# Reading a nanobody interface, substitution by substitution

The surface this nanobody covers combines the face of a helix, an exposed strand and the loops nearby. It belongs to a universal stress protein from a Flavobacteriales bacterium.

Target sequence: MKKILVALDATAADGPVIAHARSIAKAFGAQLRLVHVAAPHPDFVGFEAGPQYIRDARAEELKHEHAELLRWRDVLQAEGLEVDMHLVMGPTVETLTAEAEKYQADLIVLGSHGRHGLARLFADSVSEEVLKEHRWPLYIIPTPSEA

Starting nanobody: EVQLLESGGGLVQAGDSLRLSCAASGRTSYIATMGWFRQAPGKEREFVAAIYWYSDSTYYADSVKGRFTISRDNAKNTVYLQMNSLKPEDTAIYYCAAQDIVRYSDSSDASSYDYWGQGTQVTVSS

All structures and outcomes here come from computation, not experiment. Numbering runs sequentially along each chain, without an antibody scheme.

At the outset, the binder's CDR1 loop meets the target's helix around Q52 and D56, CDR2 lies along the strand from D84 to L87, and CDR3 spans the helix and adjoining loops. Substitutions always refer to the binder. Each mutant is built on the best design so far, the incumbent, and replaces it only if predicted to be better.

## 1. D56F

The binder's D56, in CDR2, forms a salt bridge with target R73, packs against D84 and hydrogen-bonds to the backbone of M85. For binding, is D56F an upgrade or a downgrade?

Prediction: A large downgrade. No reliable pose emerges. Phenylalanine cannot pair with arginine's positive charge, which probably removes an anchor.

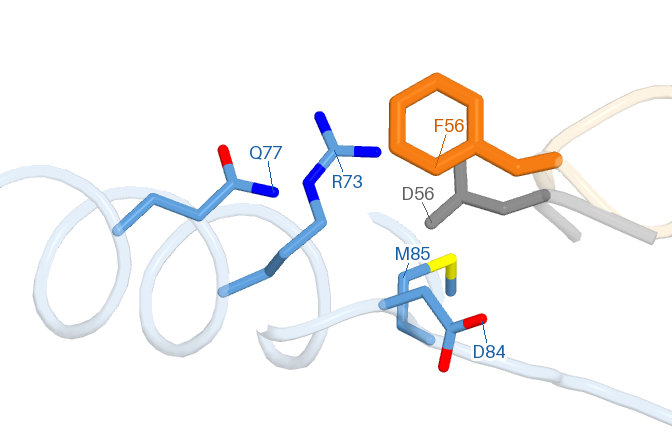
D56F overlaid on the incumbent's pose near target R73, D84 and M85, with the old side chain gray, the new one orange and target residues blue. Each close-up shows one of several predicted models, with close polar atoms joined by dashes; the description keeps to bonds found in a majority of the models.

## 2. Y30N, D100Q, Y104R

Binder Y30 packs against target R55 and D56, hydrogen-bonding to the latter. In CDR3, D100 forms a salt bridge with target R55, and Y104 rests on P40. Is this combination expected to enhance or reduce affinity?

Prediction: Reduce it. The placement becomes uncertain. Lost aromatic surface and the neutralized aspartate are both plausible causes.

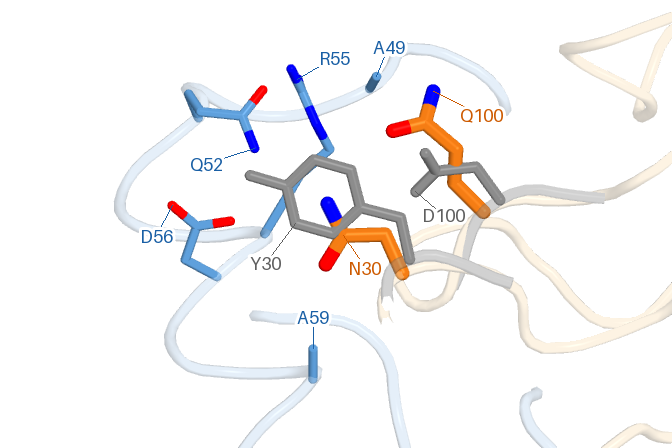
Y30N and D100Q near target Q52, R55 and D56.

## 3. R27K, Y52V, I101L

Binder R27 hydrogen-bonds to target Q52, binder Y52 has no persistent partner, and I101 packs against the target's helical R58, A59 and L62. Is binding worse or better with these substitutions?

Prediction: Much worse, with no dependable pose. Even leucine branches differently from isoleucine and may fit the helix poorly, but any of the three could be responsible.

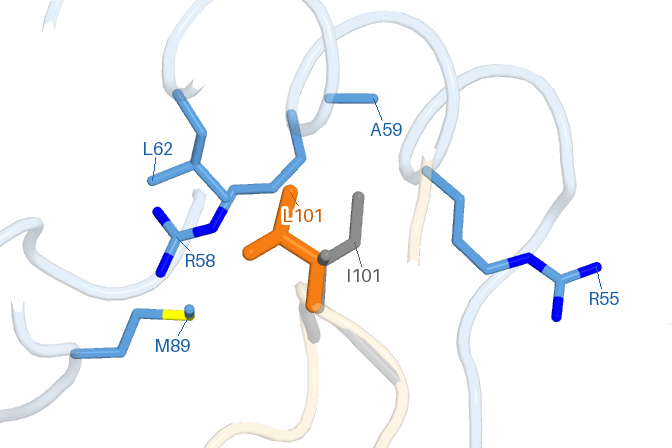
I101L overlaid on the incumbent's pose near target R58, A59 and L62.

## 4. S55T

Binder S55 sits against target H86 and hydrogen-bonds to the backbone of L87. Is S55T neutral for binding?

Prediction: No, it is detrimental. The binding mode is unresolved. Threonine keeps the hydroxyl, so its extra methyl group may crowd the strand or alter the loop's shape.

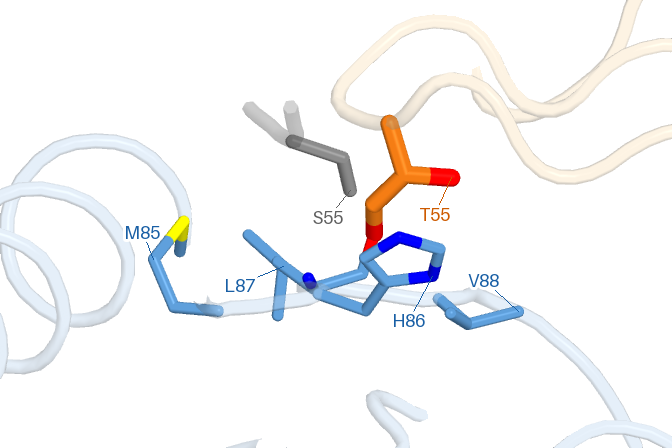
S55T near target H86 and L87.

## 5. Y30I, Y54H, R103G

Binder Y30 contacts target R55 and D56, Y54 nestles among L62, H66 and L87, and R103 hydrogen-bonds to the backbone of E48. Is this mutant an upgrade or a downgrade?

Prediction: A large downgrade, without a trustworthy pose. All three loops change together. Histidine may cover the target's leucines less well, while glycine may loosen CDR3.

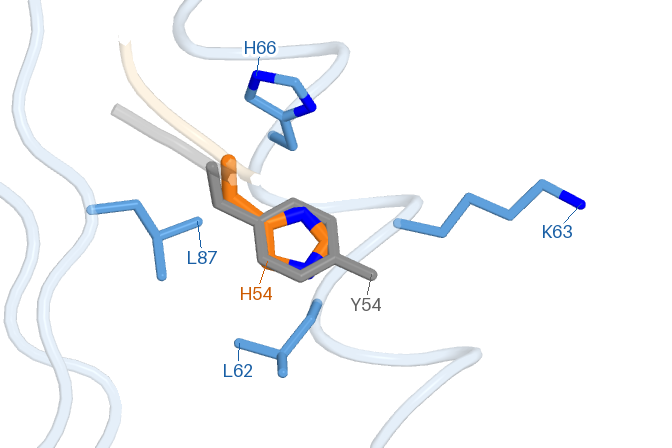
Y54H overlaid on the incumbent's pose near target L62, H66 and L87.

## 6. Y54F, D56E, Y59G

In CDR2, Y54 packs between the target's helix and strand, D56 pairs with target R73, and Y59 grazes E99 and K102. Should we expect affinity to rise or fall?

Prediction: It falls sharply, and the model cannot place the binder securely. Keeping the ring at 54 and the charge at 56 is not enough here. Glutamate's extra length could matter, as could the missing hydroxyl or the glycine.

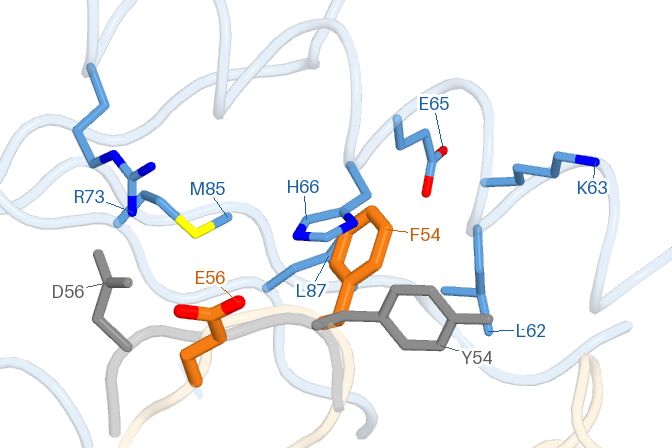
Y54F and D56E overlaid on the incumbent's pose near target L62, H66 and R73.

## 7. I101F, S105Y, Y115H

Binder I101 lies on the target's helix, while S105 and Y115 only brush target M89 and R55, respectively. Does binding get worse or better?

Prediction: Worse. No clear pose is found. The added rings may overfill the space under CDR3, though their effects cannot be separated from that of Y115H.

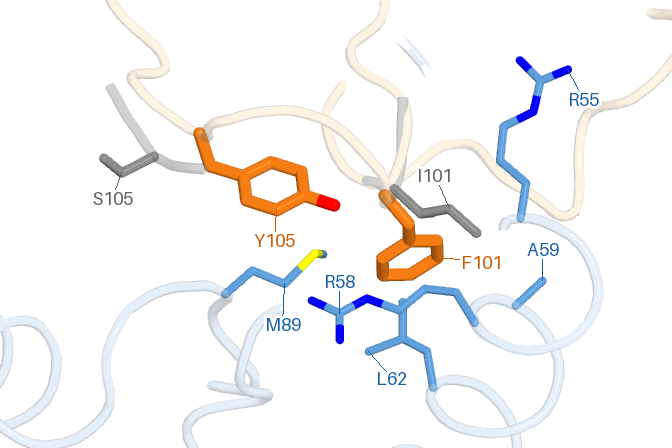
I101F and S105Y overlaid on the incumbent's pose near target R58, L62 and M89.

## 8. R27T, Y54L, Y59E

Binder R27 reaches target Q52, Y54 covers L62, H66 and L87, and Y59 lightly touches E99 and K102. Is this a neutral change?

Prediction: No, it is strongly detrimental, and the pose is in doubt. Threonine may be too short to reach Q52, leucine lacks tyrosine's flat face, and glutamate could repel E99.

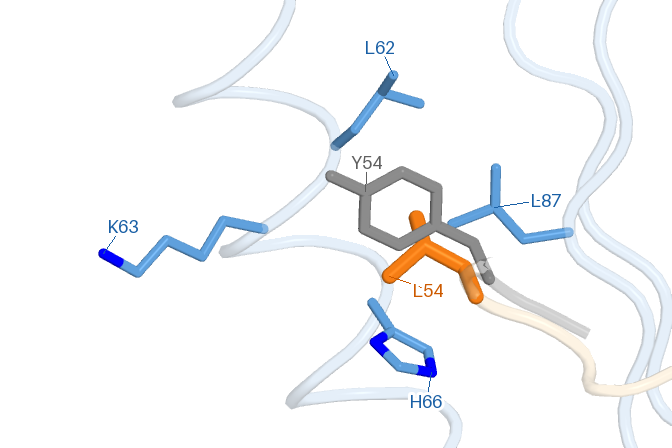
Y54L overlaid on the incumbent's pose near target L62, H66 and L87.

## 9. Y54F, S55Y, D56Y

These consecutive binder residues contact the target's strand: Y54 at L87, S55 at H86 and L87, and D56 at D84 and M85, alongside its salt bridge. Upgrade or downgrade?

Prediction: A large downgrade. No convincing complex forms. A row of rings may be too bulky for this close approach, and the charge facing R73 is gone.

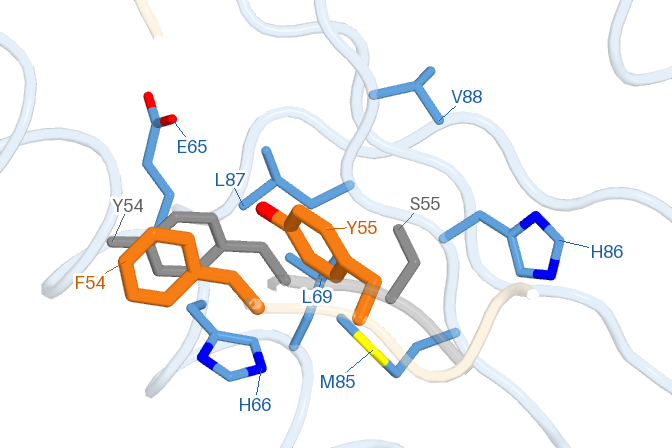
Y54F and S55Y overlaid on the incumbent's pose near target H66, H86 and L87.

## 10. Y104W

Binder Y104 rests on P40 in a target loop. Is tryptophan expected to enhance or reduce affinity?

Prediction: Reduce it, leaving the pose unsettled. Aromatic rings often stack well on proline, so the trouble may be tryptophan's width or the loss of the hydroxyl.

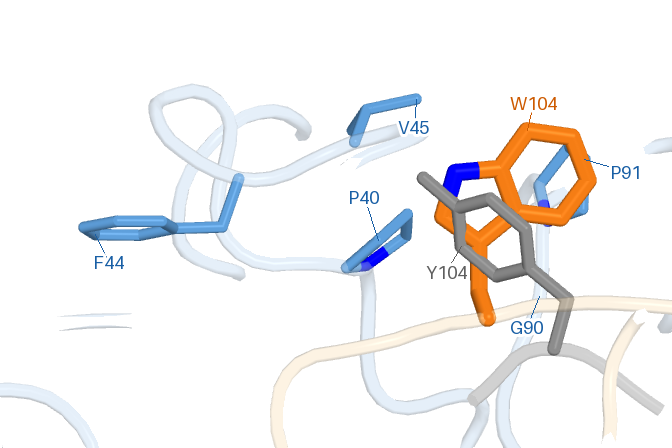
Y104W near target P40, G90 and P91.

## 11. V102F

Binder V102, in CDR3, packs against target F44. Is binding worse or better with V102F?

Prediction: Worse. Pairing phenylalanines sounds attractive, but no reliable arrangement appears. There may be room only for a compact side chain.

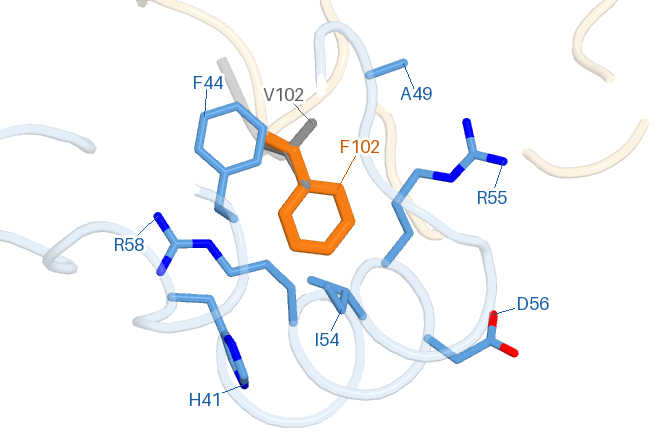
V102F overlaid on the incumbent's pose near target F44, R55 and R58.

## 12. Y54T

Binder Y54 spans target L62, H66 and L87. Is Y54T, on its own, neutral?

Prediction: No, it is detrimental, with an uncertain pose. Threonine probably cannot fill the same space. Histidine, phenylalanine and leucine also appear in losing mutants, though always with other substitutions, so tyrosine's combination of size and polarity may matter.

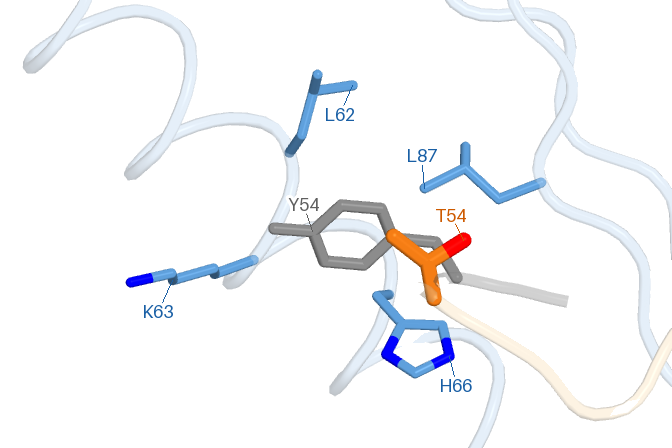
Y54T near target L62, H66 and L87.

## 13. Y52S, S57Y, R103K

Binder Y52 lacks a lasting contact, S57 hydrogen-bonds to target H86, and R103 contacts E48 and its backbone. Is this mutant an upgrade or a downgrade?

Prediction: A large upgrade, and all three substitutions enter the new incumbent. The pose shifts. Binder Y57 packs against target H86, V88 and E99 and hydrogen-bonds to E99 and K102, while S52 just brushes M89 and K103 grazes E48.

Binder Y54 trades its packing on target H66 and L87 for A59 and K63, adding a hydrogen bond from its backbone to H66. Binder S55 stops packing on H86.

Tyrosine plausibly suits position 57 because its ring covers the strand while its hydroxyl can reach charged side chains beyond. Shrinking residue 52 may allow the shift, but no single substitution can claim the gain.

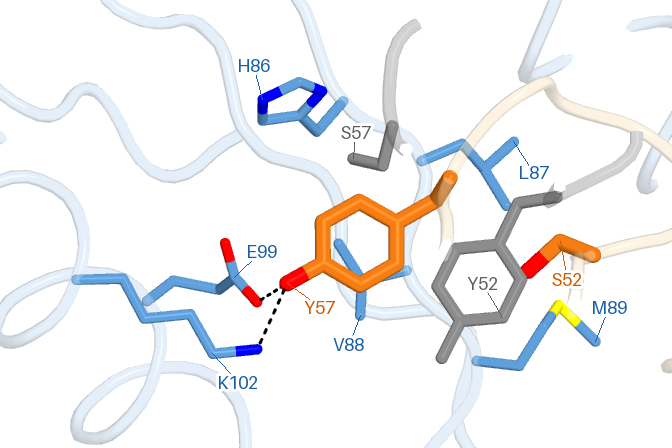
S57Y and Y52S near target H86, V88, M89, E99 and K102.

## 14. K103I

Binder K103 makes only a glancing contact with target E48. Is K103I expected to enhance or reduce affinity?

Prediction: Reduce it greatly. Isoleucine packs against target F44, and the pose moves again. Arginine and lysine both serve in incumbents, whereas isoleucine and the earlier glycine-containing mutant lose. A long, positive side chain may help orient CDR3 near E48, although the contacts alone do not explain so large a drop.

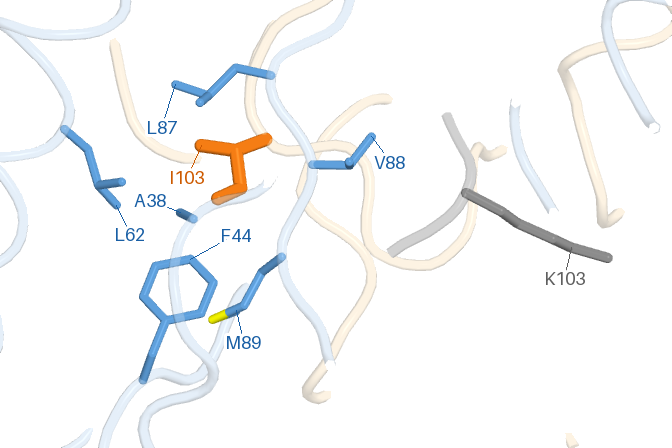
K103I near target F44, with the old binder overlaid on the new pose.

## 15. S52N

Binder S52, in CDR2, sits at the edge of contact with target M89. Is binding worse or better with S52N?

Prediction: Better, and this mutant becomes the incumbent. N52 packs against M89 and hydrogen-bonds to its backbone, while binder R27 regains its hydrogen bond to target Q52. Asparagine seems to have the right reach: serine is shorter, tyrosine much bulkier, and valine's side chain cannot hydrogen-bond.

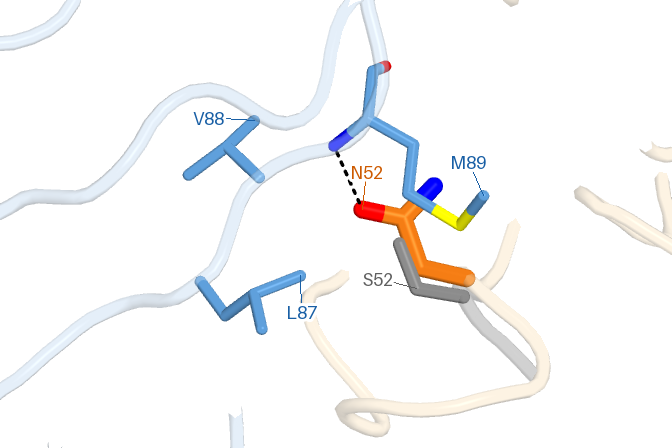
S52N near target V88 and M89.

## 16. S29F, Y59W, I101S

Binder S29 skims target A59. Binder Y59 now packs on V88 and hydrogen-bonds to the backbone of M89, and I101 covers R55, R58, A59 and L62. Is this combination neutral?

Prediction: No, it is strongly detrimental. The pose is no longer dependable. Serine probably leaves a gap against the helix, and either larger ring could add crowding.

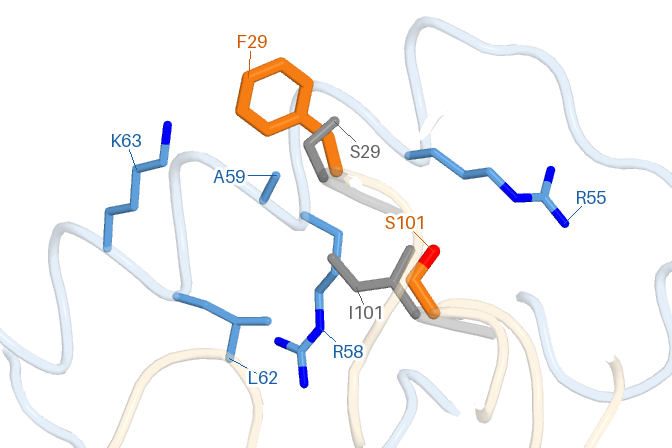
I101S and S29F overlaid on the incumbent's pose near target R55, A59 and L62.

## 17. Y30R, A32T, Y104F

Binder Y30 contacts target R55 and D56, and A32 packs on M89. Y104 now lies among target A38, A39, P40, M89 and G90, hydrogen-bonding to R58 and the backbone of A38. Upgrade or downgrade?

Prediction: A large downgrade, with no secure placement. Phenylalanine lacks the hydroxyl that likely anchors Y104, but arginine could also repel R55, and threonine could crowd M89.

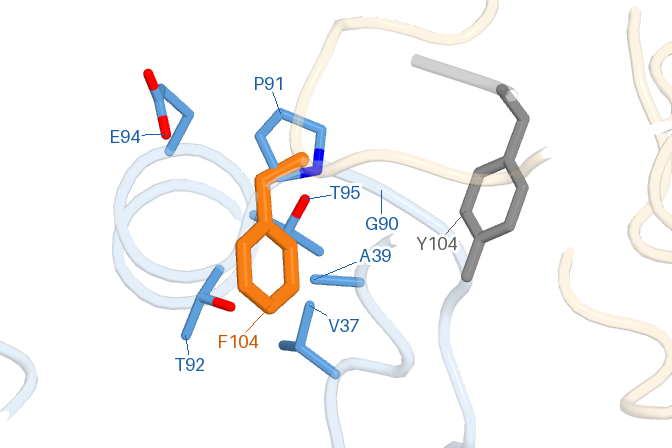
Y104F overlaid on the incumbent's pose near target A39, G90 and P91.

## 18. D100Y

Binder D100 forms a salt bridge with target R55. Is D100Y expected to enhance or reduce affinity?

Prediction: Reduce it greatly, and the pose becomes unreliable. Tyrosine can stack against arginine but offers no opposing charge. With the earlier loss involving glutamine, this suggests that the salt bridge matters.

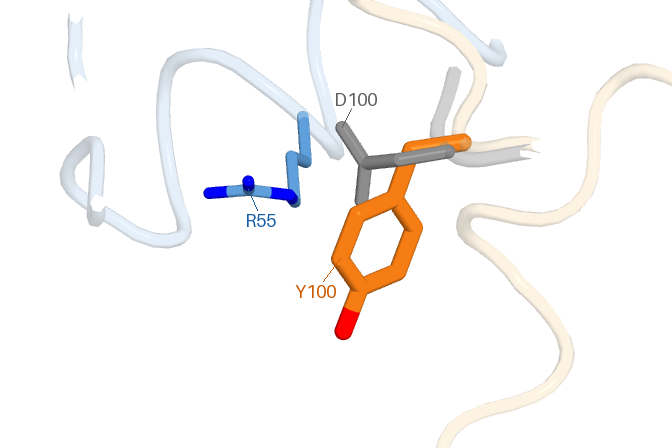
D100Y overlaid on the incumbent's pose beside target R55.

## What this target wants from a binder

The best design is mutant 15, which differs from the start by Y52N, S57Y and R103K. It is predicted to bind far better, with a confidently modelled interface.

Final nanobody: EVQLLESGGGLVQAGDSLRLSCAASGRTSYIATMGWFRQAPGKEREFVAAINWYSDYTYYADSVKGRFTISRDNAKNTVYLQMNSLKPEDTAIYYCAAQDIVKYSDSSDASSYDYWGQGTQVTVSS

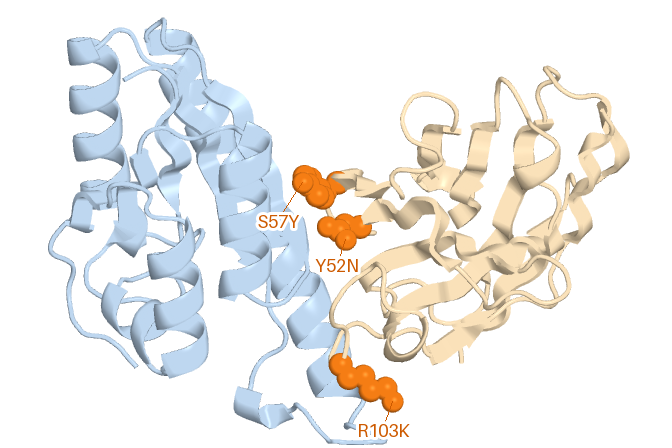
The final complex, with the target pale blue, the binder pale orange and side chains that differ from the start as orange spheres.

Along the target's strand, the predictions favor side chains that both pack and hydrogen-bond: binder N52 and Y59 at M89, a small S55 at L87, and Y57 lying over H86 and V88 to reach E99 and K102.

On the target's helix, they favor the binder's negative D100 opposite R55, compact hydrophobic I101 and V102, and tyrosines at 30 and 54. In the neighboring loops, binder Y104 supplies a ring for packing and a hydroxyl for hydrogen bonding. Support for positions 30, 59 and 101 rests on contacts and combined substitutions only.

The predictions also favor keeping a positive residue at binder position 103 and aspartate at 56, although the latter is tested only before the pose shifts and is not among the final contacts. They argue against removing these charges, shrinking Y54, or adding bulk at binder positions 55, 102 and 104.